Reading a nanobody interface one swap at a time

The target is a DUF2218 domain-containing protein from Leeia, and the sequence below may be one domain of it. The binder is a nanobody, a single antibody domain that reaches its target mainly through three loops called CDRs. Both chains are numbered by simple counting from the first residue shown, not by an antibody scheme.

Target sequence: MTIMLQSEAIVQTSEASRLLFKLCKHFARKIDVQFDERQARACFPWGGCHMQATAEDLVFRCQASSEDNLQQLQTVLQAHLELLTRKVPLTCCWSQPLDLS

Starting design: EVQLVESGGGQVETGGSLRLSCQASGSISSALAMAWFRQRPGKEREFVATILIRRDTKTYGSSVKGRFTISRDNAKSTVYLQMNSLKPEDTAVYYCYALYGIVPSWGQGTQVTVSS

The structures and the outcomes here are all computed; nobody has measured binding, and whether any of these designs really binds is unknown.

The starting design sits on a surface built largely from target helices. Down the middle runs a strip made of the target's Gln71, Gln72, Thr75, Val76, Ala79 and His80. The binder's CDR3 covers much of it: Tyr97 lies on Gln72 and Thr75, Leu99 on Val76, and Ile102 and Pro104 reach a neighbouring patch that includes the target's Phe27, Lys30 and Trp46. CDR1 adds Leu32, against His80. CDR2 covers the other end, with Leu52 on Gln78, Ala79 and Glu82, while Arg54, Arg55 and Thr57 form hydrogen bonds around Glu82 to Arg86. The binder's framework helps too: Arg45 forms a salt bridge with the target's Asp68, and Phe37, Phe47 and Trp106 rest on the nearby glutamines.

Each mutant below is compared with the parent, meaning the best design so far. A mutant predicted to be better becomes the new parent; otherwise the parent stays. Try to guess each result from the old contacts before reading on.

1. The first mutant carries p.Tyr97Met, in CDR3. In the parent, here the starting design, Tyr97 lies against the target's Gln72 and Thr75. The mutant scores below the parent, which is kept. Met97 has only a faint touch on Thr75 and loses Gln72, although the binder's Leu99 now reaches Thr75. A likely reason is that the flexible methionine does not replace the broad aromatic ring.

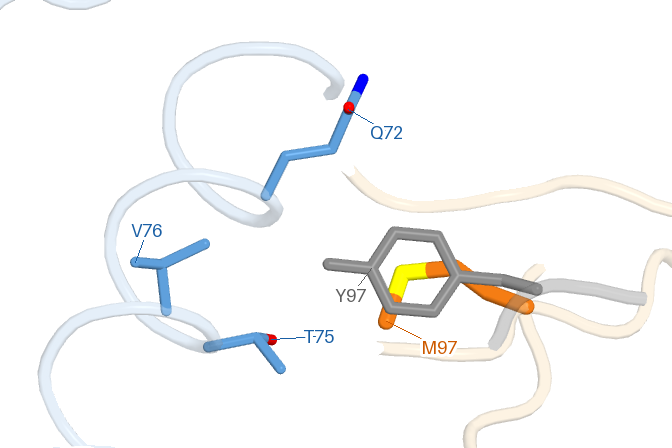
p.Tyr97Met in CDR3, with the target's Gln72, Thr75 and Val76. Here and below, any dashes link polar atoms that lie close in one sampled model; the text follows the consensus of the predictions, so the two can differ.

2. Next comes p.Leu52Asn, in CDR2. Leu52 nestles against the target's Gln78, Ala79 and Glu82. This swap is expected to reduce affinity by a large margin, and the parent stays. The model gives no trustworthy placement for the mutant, so its contacts cannot be read. Asparagine is polar and shorter than leucine, which probably suits this partly greasy spot poorly.

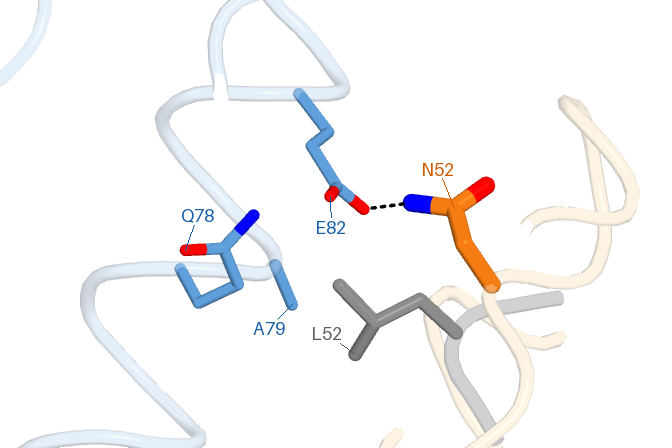
p.Leu52Asn in CDR2, with the target's Gln78, Ala79 and Glu82.

3. The same position is tried again with p.Leu52Ala, replacing the leucine that covers the target's Gln78, Ala79 and Glu82. The modelled interface deteriorates, though less severely than with asparagine, and the parent is unchanged. Ala52 keeps only Glu82. New hydrogen bonds appear elsewhere: the binder's Glu44 to the backbone of the target's Glu67 and Asp68, and the backbone of the binder's Phe47 to Gln71. They do not appear to make up for the loss, perhaps because alanine is too small to fill leucine's place.

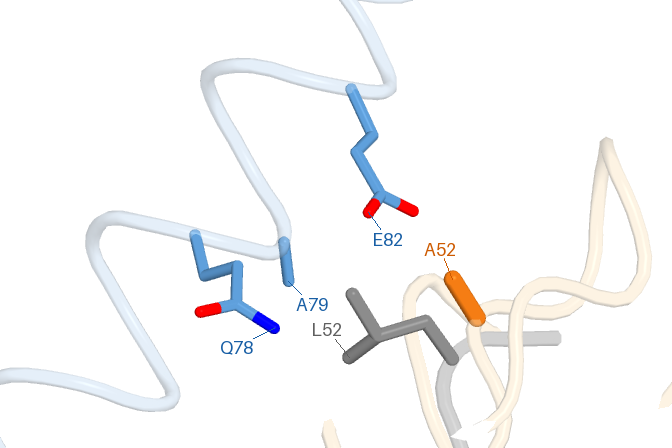
p.Leu52Ala in CDR2, with the target's Gln78, Ala79 and Glu82.

4. The next swap is p.Gly101Asp, in CDR3. Gly101 has no side chain to offer and only grazes the target's His80. The mutant is predicted to boost binding, and it becomes the new parent. Asp101 forms hydrogen bonds with the target's His26 and His80. Nearby, the binder's Leu32 also reaches Ala79 and Leu99 also reaches Thr75. The likely gain is a polar, acidic side chain placed where two histidines can pair with it.

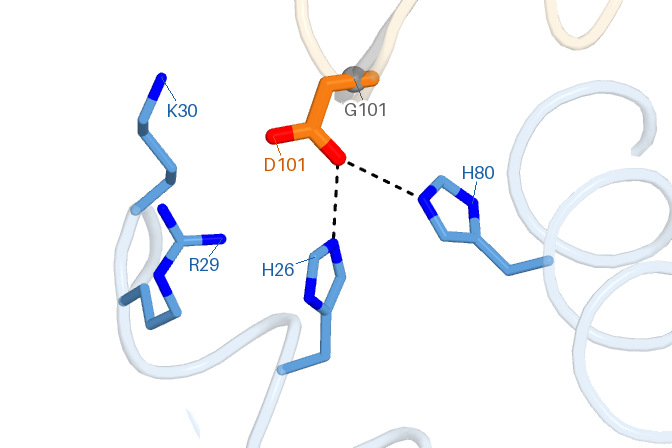
p.Gly101Asp in CDR3, with the target's His26, Arg29, Lys30 and His80.

5. With Asp101 in place, p.Leu99Ile is tried in CDR3. Leu99 rests on the target's Thr75 and Val76. The mutant is expected to be a weaker binder, so the parent stays. Ile99 touches the same two residues, while Asp101 now meets His80 through its backbone instead of its side chain. Isoleucine is as greasy as leucine but branched differently, and the contacts alone do not settle why it does worse.

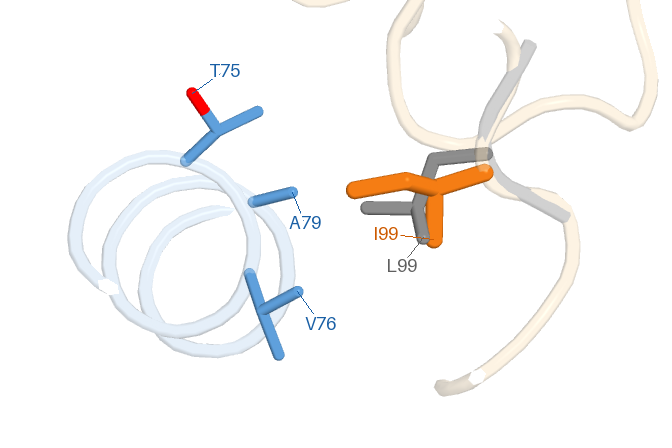
p.Leu99Ile in CDR3, with the target's Thr75, Val76 and Ala79.

6. In CDR1, p.Leu32Gln replaces a leucine that lies on the target's Ala79 and His80. The mutant scores far below the parent, which is retained. Gln32 holds His80, even adding a hydrogen bond, but leaves Ala79. Asp101 trades its side-chain hydrogen bond with His80 for a salt bridge with Lys30, and Leu99 loses Thr75. The new polar contacts seem not to repay the loss of a greasy side chain.

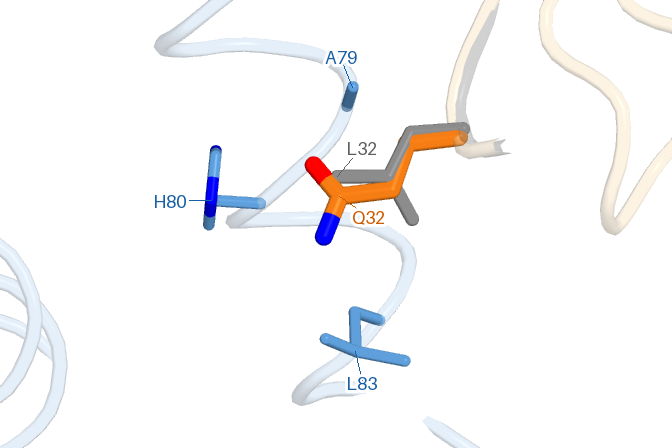
p.Leu32Gln in CDR1, with the target's Ala79, His80 and Leu83.

7. Position 99 returns with p.Leu99Tyr, where the parent's leucine covers the target's Thr75 and Val76. This one is predicted to bind about as well as the parent, so there is no reason to replace it. Tyr99 keeps both contacts and adds a hydrogen bond to Gln72. Against that, the binder's Arg45 loses its salt bridge with Asp68, and Arg55 loses one with Glu82. Gains and losses may roughly cancel.

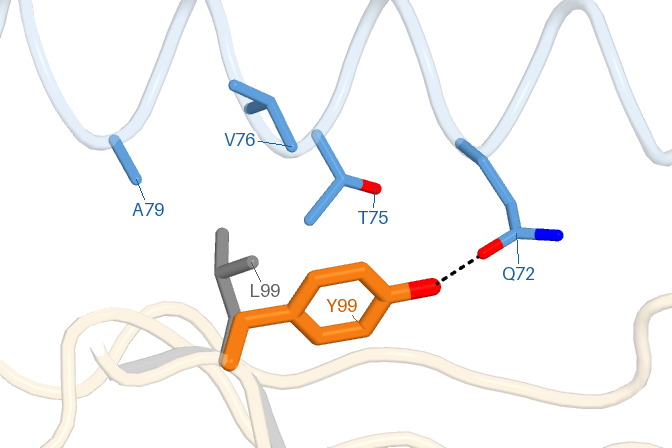
p.Leu99Tyr in CDR3, with the target's Gln72, Thr75, Val76 and Ala79.

8. Further along CDR3 is p.Ile102Asn. Ile102 sits against the target's Phe27 and Lys30. The swap is predicted to diminish binding strongly, and the parent holds. Asn102 brushes several target residues, Phe27, Lys30 and Trp46 among them, without settling firmly on any. The hydrogen bond from Asp101 to His80 also goes, as does the salt bridge between the binder's Arg55 and Glu82. A small polar side chain is probably a poor substitute for a greasy one beside Phe27.

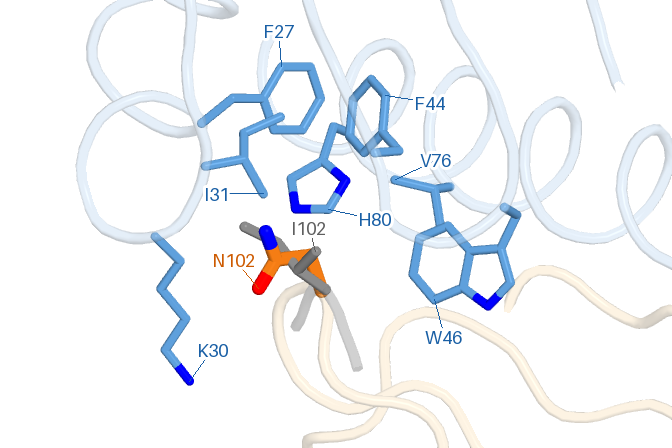
p.Ile102Asn in CDR3, with the target's Phe27, Lys30, Ile31, Phe44, Trp46, Val76 and His80.

9. Now p.Pro104Phe, near the end of CDR3, where Pro104 lies on the target's Trp46. The mutant scores below the parent, which remains in place. This happens even though Phe104 covers more of the target, touching Trp46, Gln72, Thr75 and Val76. The binder's Phe37 loses Gln72, and Arg55 loses its contact and salt bridge with Glu82. The larger ring may cost the rest of the interface more than it brings.

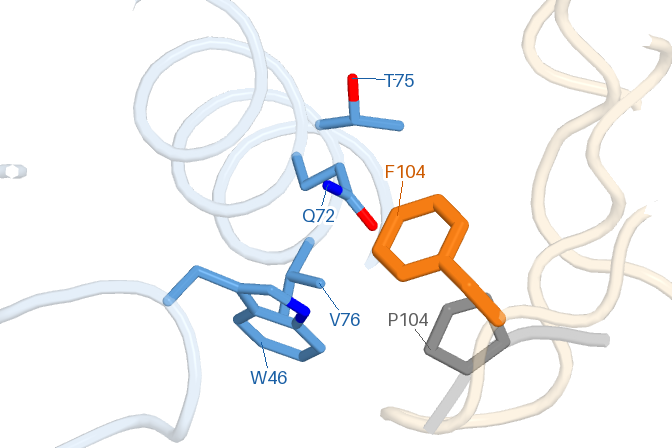
p.Pro104Phe in CDR3, with the target's Trp46, Gln72, Thr75 and Val76.

10. Position 102 is revisited with p.Ile102Trp, again replacing the isoleucine on the target's Phe27 and Lys30. The modelled interface deteriorates badly, and the parent is kept. Trp102 stays on Lys30 and spreads over Ile31, Pro45 and Trp46, but leaves Phe27. Asp101 loses its hydrogen bond to His80, and the binder's Trp106 comes off Gln72. Tryptophan is greasy enough, so its bulk is the likelier problem.

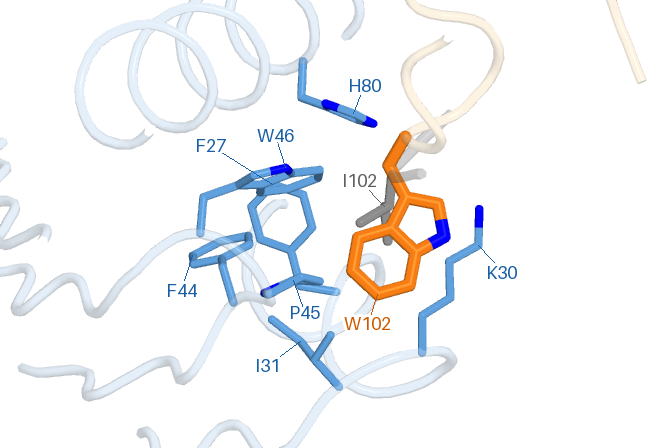
p.Ile102Trp in CDR3, with the target's Phe27, Lys30, Ile31, Phe44, Pro45, Trp46 and His80.

11. Another swap at position 99 is p.Leu99Phe, in place of the leucine on the target's Thr75 and Val76. It is expected to be a much weaker binder, and the parent stays. No reliable placement emerges for this mutant, so there are no contacts to interpret. Phenylalanine is tyrosine without the hydroxyl, the polar group that could help explain why Tyr99 holds its own.

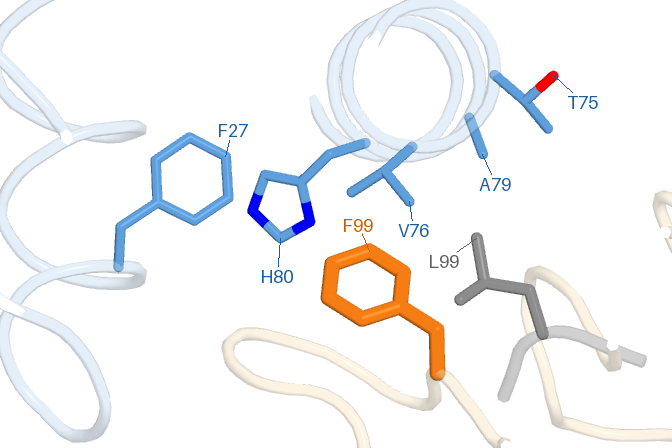
p.Leu99Phe in CDR3, with the target's Phe27, Thr75, Val76, Ala79 and His80.

12. Back in CDR1, p.Leu32Ala trims the leucine that covers the target's Ala79 and His80. The swap is expected to reduce affinity, though not as sharply as glutamine did, and the parent is unchanged. Ala32 makes only marginal contact with Ala79 and Leu83. Asp101 gains a salt bridge with Lys30, but its side chain lets go of His80. The simplest reading is that alanine is too small here.

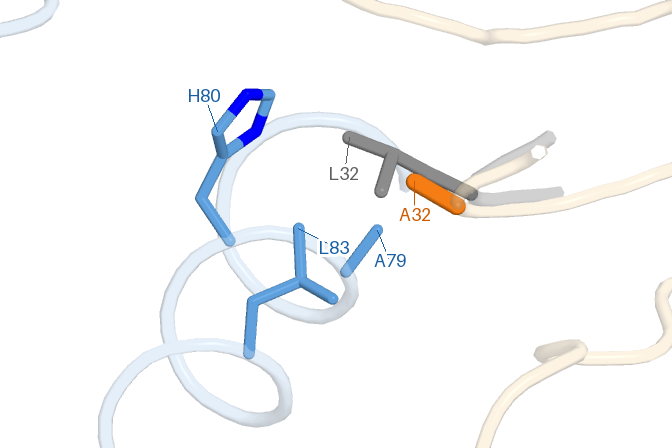
p.Leu32Ala in CDR1, with the target's Ala79, His80 and Leu83.

13. The opposite change in size is p.Leu32Phe, at the same leucine over the target's Ala79 and His80. This mutant scores far below the parent, which carries on. Phe32 rests on His80 and Leu83 but gives up Ala79, and the hydrogen bond from Asp101 to His80 disappears. The ring is greasy, so size or shape is the likelier fault.

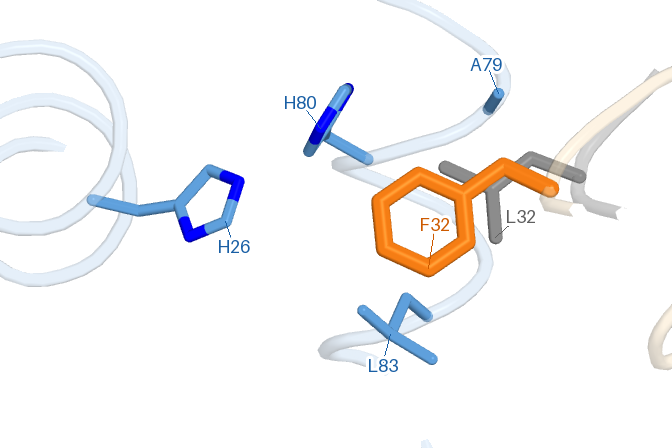
p.Leu32Phe in CDR1, with the target's His26, Ala79, His80 and Leu83.

14. In CDR2, p.Arg54Lys exchanges one positively charged side chain for another. In the parent, Arg54 sits close to the target's Arg86, which carries the same charge. The result is level with the parent, within what the prediction can separate, and the parent stays. Lys54 forms hydrogen bonds to the backbone of Leu83 and Thr85, while the binder's Arg55 loses its salt bridge with Glu82. Since lysine is also positive, any repulsion from Arg86 probably remains.

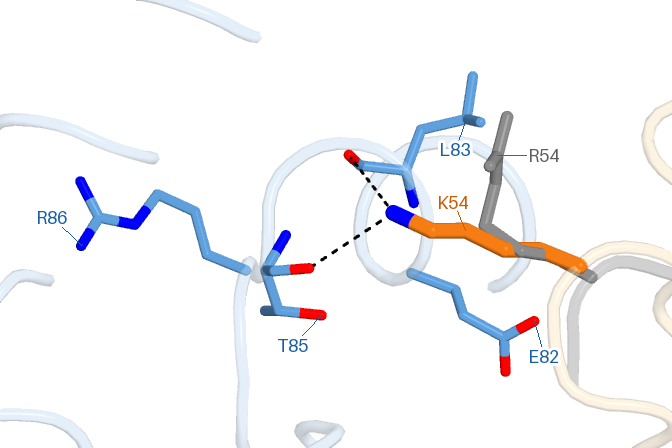
p.Arg54Lys in CDR2, with the target's Glu82, Leu83, Thr85 and Arg86.

15. Next is p.Asp101Phe, at the aspartate whose side chain forms hydrogen bonds with the target's His26 and His80. The mutant is predicted to diminish binding, and the parent is retained. Phe101 lies over His26, Arg29, Lys30 and His80, and its backbone still forms a hydrogen bond with His80. Broad contact does not seem to replace the aspartate's polar, charged side chain.

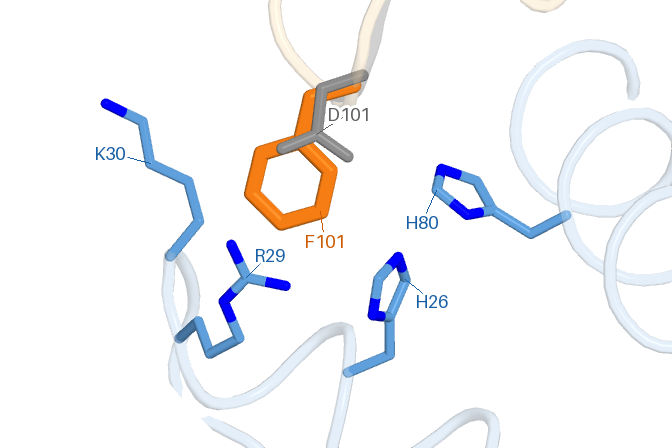
p.Asp101Phe in CDR3, with the target's His26, Arg29, Lys30 and His80.

16. Position 99 comes up once more with p.Leu99Met, replacing the leucine on the target's Thr75 and Val76. The mutant is expected to be a far weaker binder, so the parent remains. Yet Met99 touches the same two residues, Asp101 gains a salt bridge with Lys30, and Ile102 gains Trp46. Nothing in these contacts accounts for so large a drop.

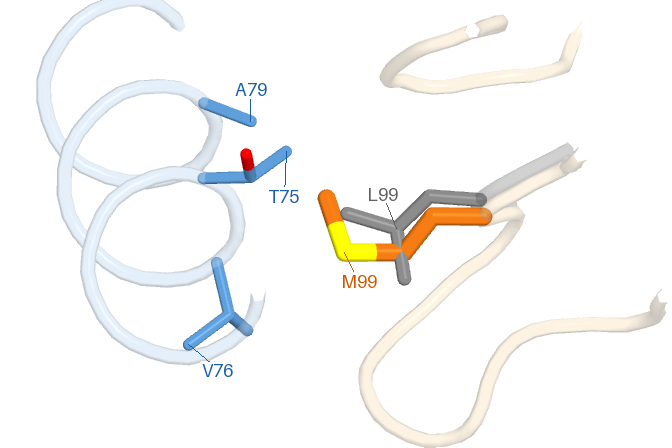
p.Leu99Met in CDR3, with the target's Thr75, Val76 and Ala79.

17. The swap p.Arg54Val returns to CDR2, where the parent's Arg54 lies near the like-charged Arg86 of the target. The mutant scores above the parent and takes its place. Val54 settles against Leu83 and Arg86, and the backbone of Asp101 gains a hydrogen bond to His80, although Leu32 loses Ala79. Valine probably helps by removing a positive charge from beside Arg86 and offering Leu83 a greasy partner, which fits with lysine having brought no gain.

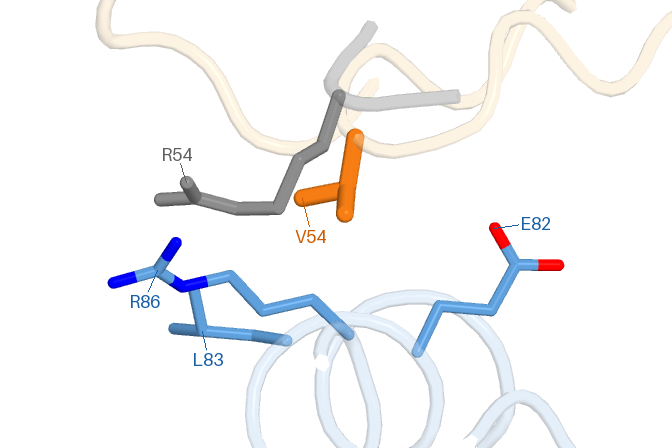
p.Arg54Val in CDR2, with the target's Glu82, Leu83 and Arg86.

18. With Val54 in the parent, p.Ala33Ile is tried in CDR1. Ala33 is small and has only a slight touch on the target's Thr75. The modelled interface deteriorates severely, and the parent stands. The mutant has no dependable placement, so its contacts are unknown. The extra bulk may not fit in this position.

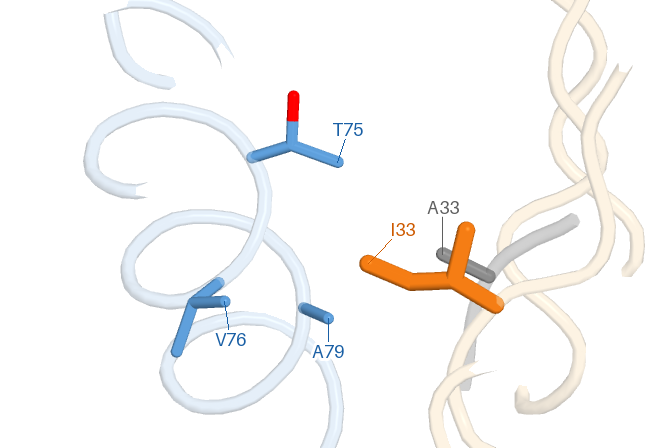
p.Ala33Ile in CDR1, with the target's Thr75, Val76 and Ala79.

The best design overall is therefore the starting one with p.Gly101Asp + p.Arg54Val, predicted to bind far better than the start.

Final design: EVQLVESGGGQVETGGSLRLSCQASGSISSALAMAWFRQRPGKEREFVATILIVRDTKTYGSSVKGRFTISRDNAKSTVYLQMNSLKPEDTAVYYCYALYDIVPSWGQGTQVTVSS

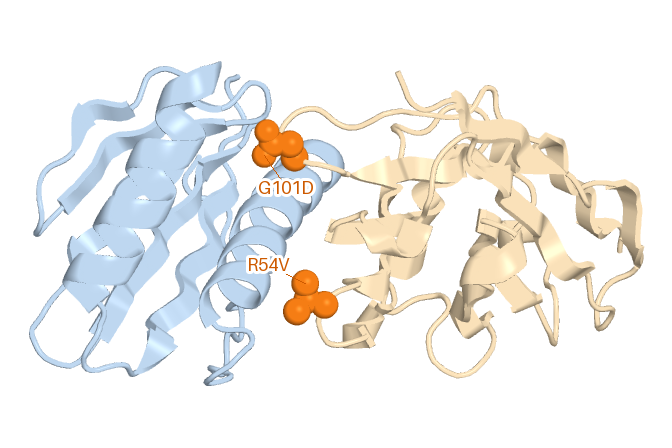
The whole final complex, with the target in pale blue, the binder in pale orange, and the side chains that differ from the start, Asp101 and Val54, as orange spheres.

What does this target want from a binder? The predictions favor a greasy core with a few well-placed polar contacts around it. At position 32, over the target's Ala79, His80 and Leu83, leucine is preferred to anything smaller, larger or more polar that was tried. At position 52, over Gln78, Ala79 and Glu82, leucine again does better than alanine and much better than asparagine. Ile102, beside Phe27 and Lys30, seems to need both its greasiness and its moderate size, since asparagine and tryptophan both fare far worse.

Position 99, over Thr75 and Val76, is harder to read. Leucine and tyrosine come out level, while isoleucine, methionine and phenylalanine all fall behind, so being greasy is not enough, and the contacts do not fully show why.

Polar groups appear to pay where the target offers a partner. An acidic side chain at position 101 suits His26 and His80 better than glycine or phenylalanine. At position 54, near Arg86, a small greasy side chain is favored over a positive charge.

Tyr97 and Pro104 look worth keeping, and Ala33 looks best left small, but each rests on a single swap. The framework contacts, including the salt bridge from Arg45 to Asp68, were never varied, nor were Arg55 and Thr57, so their importance is untested.

The main things to avoid are polar replacements in the greasy core, extra bulk where the fit is already close, and positive charge beside Arg86. More contacts did not guarantee a better prediction either: Phe104 and Phe101 each touch more of the target than the residue they replace, and both score lower.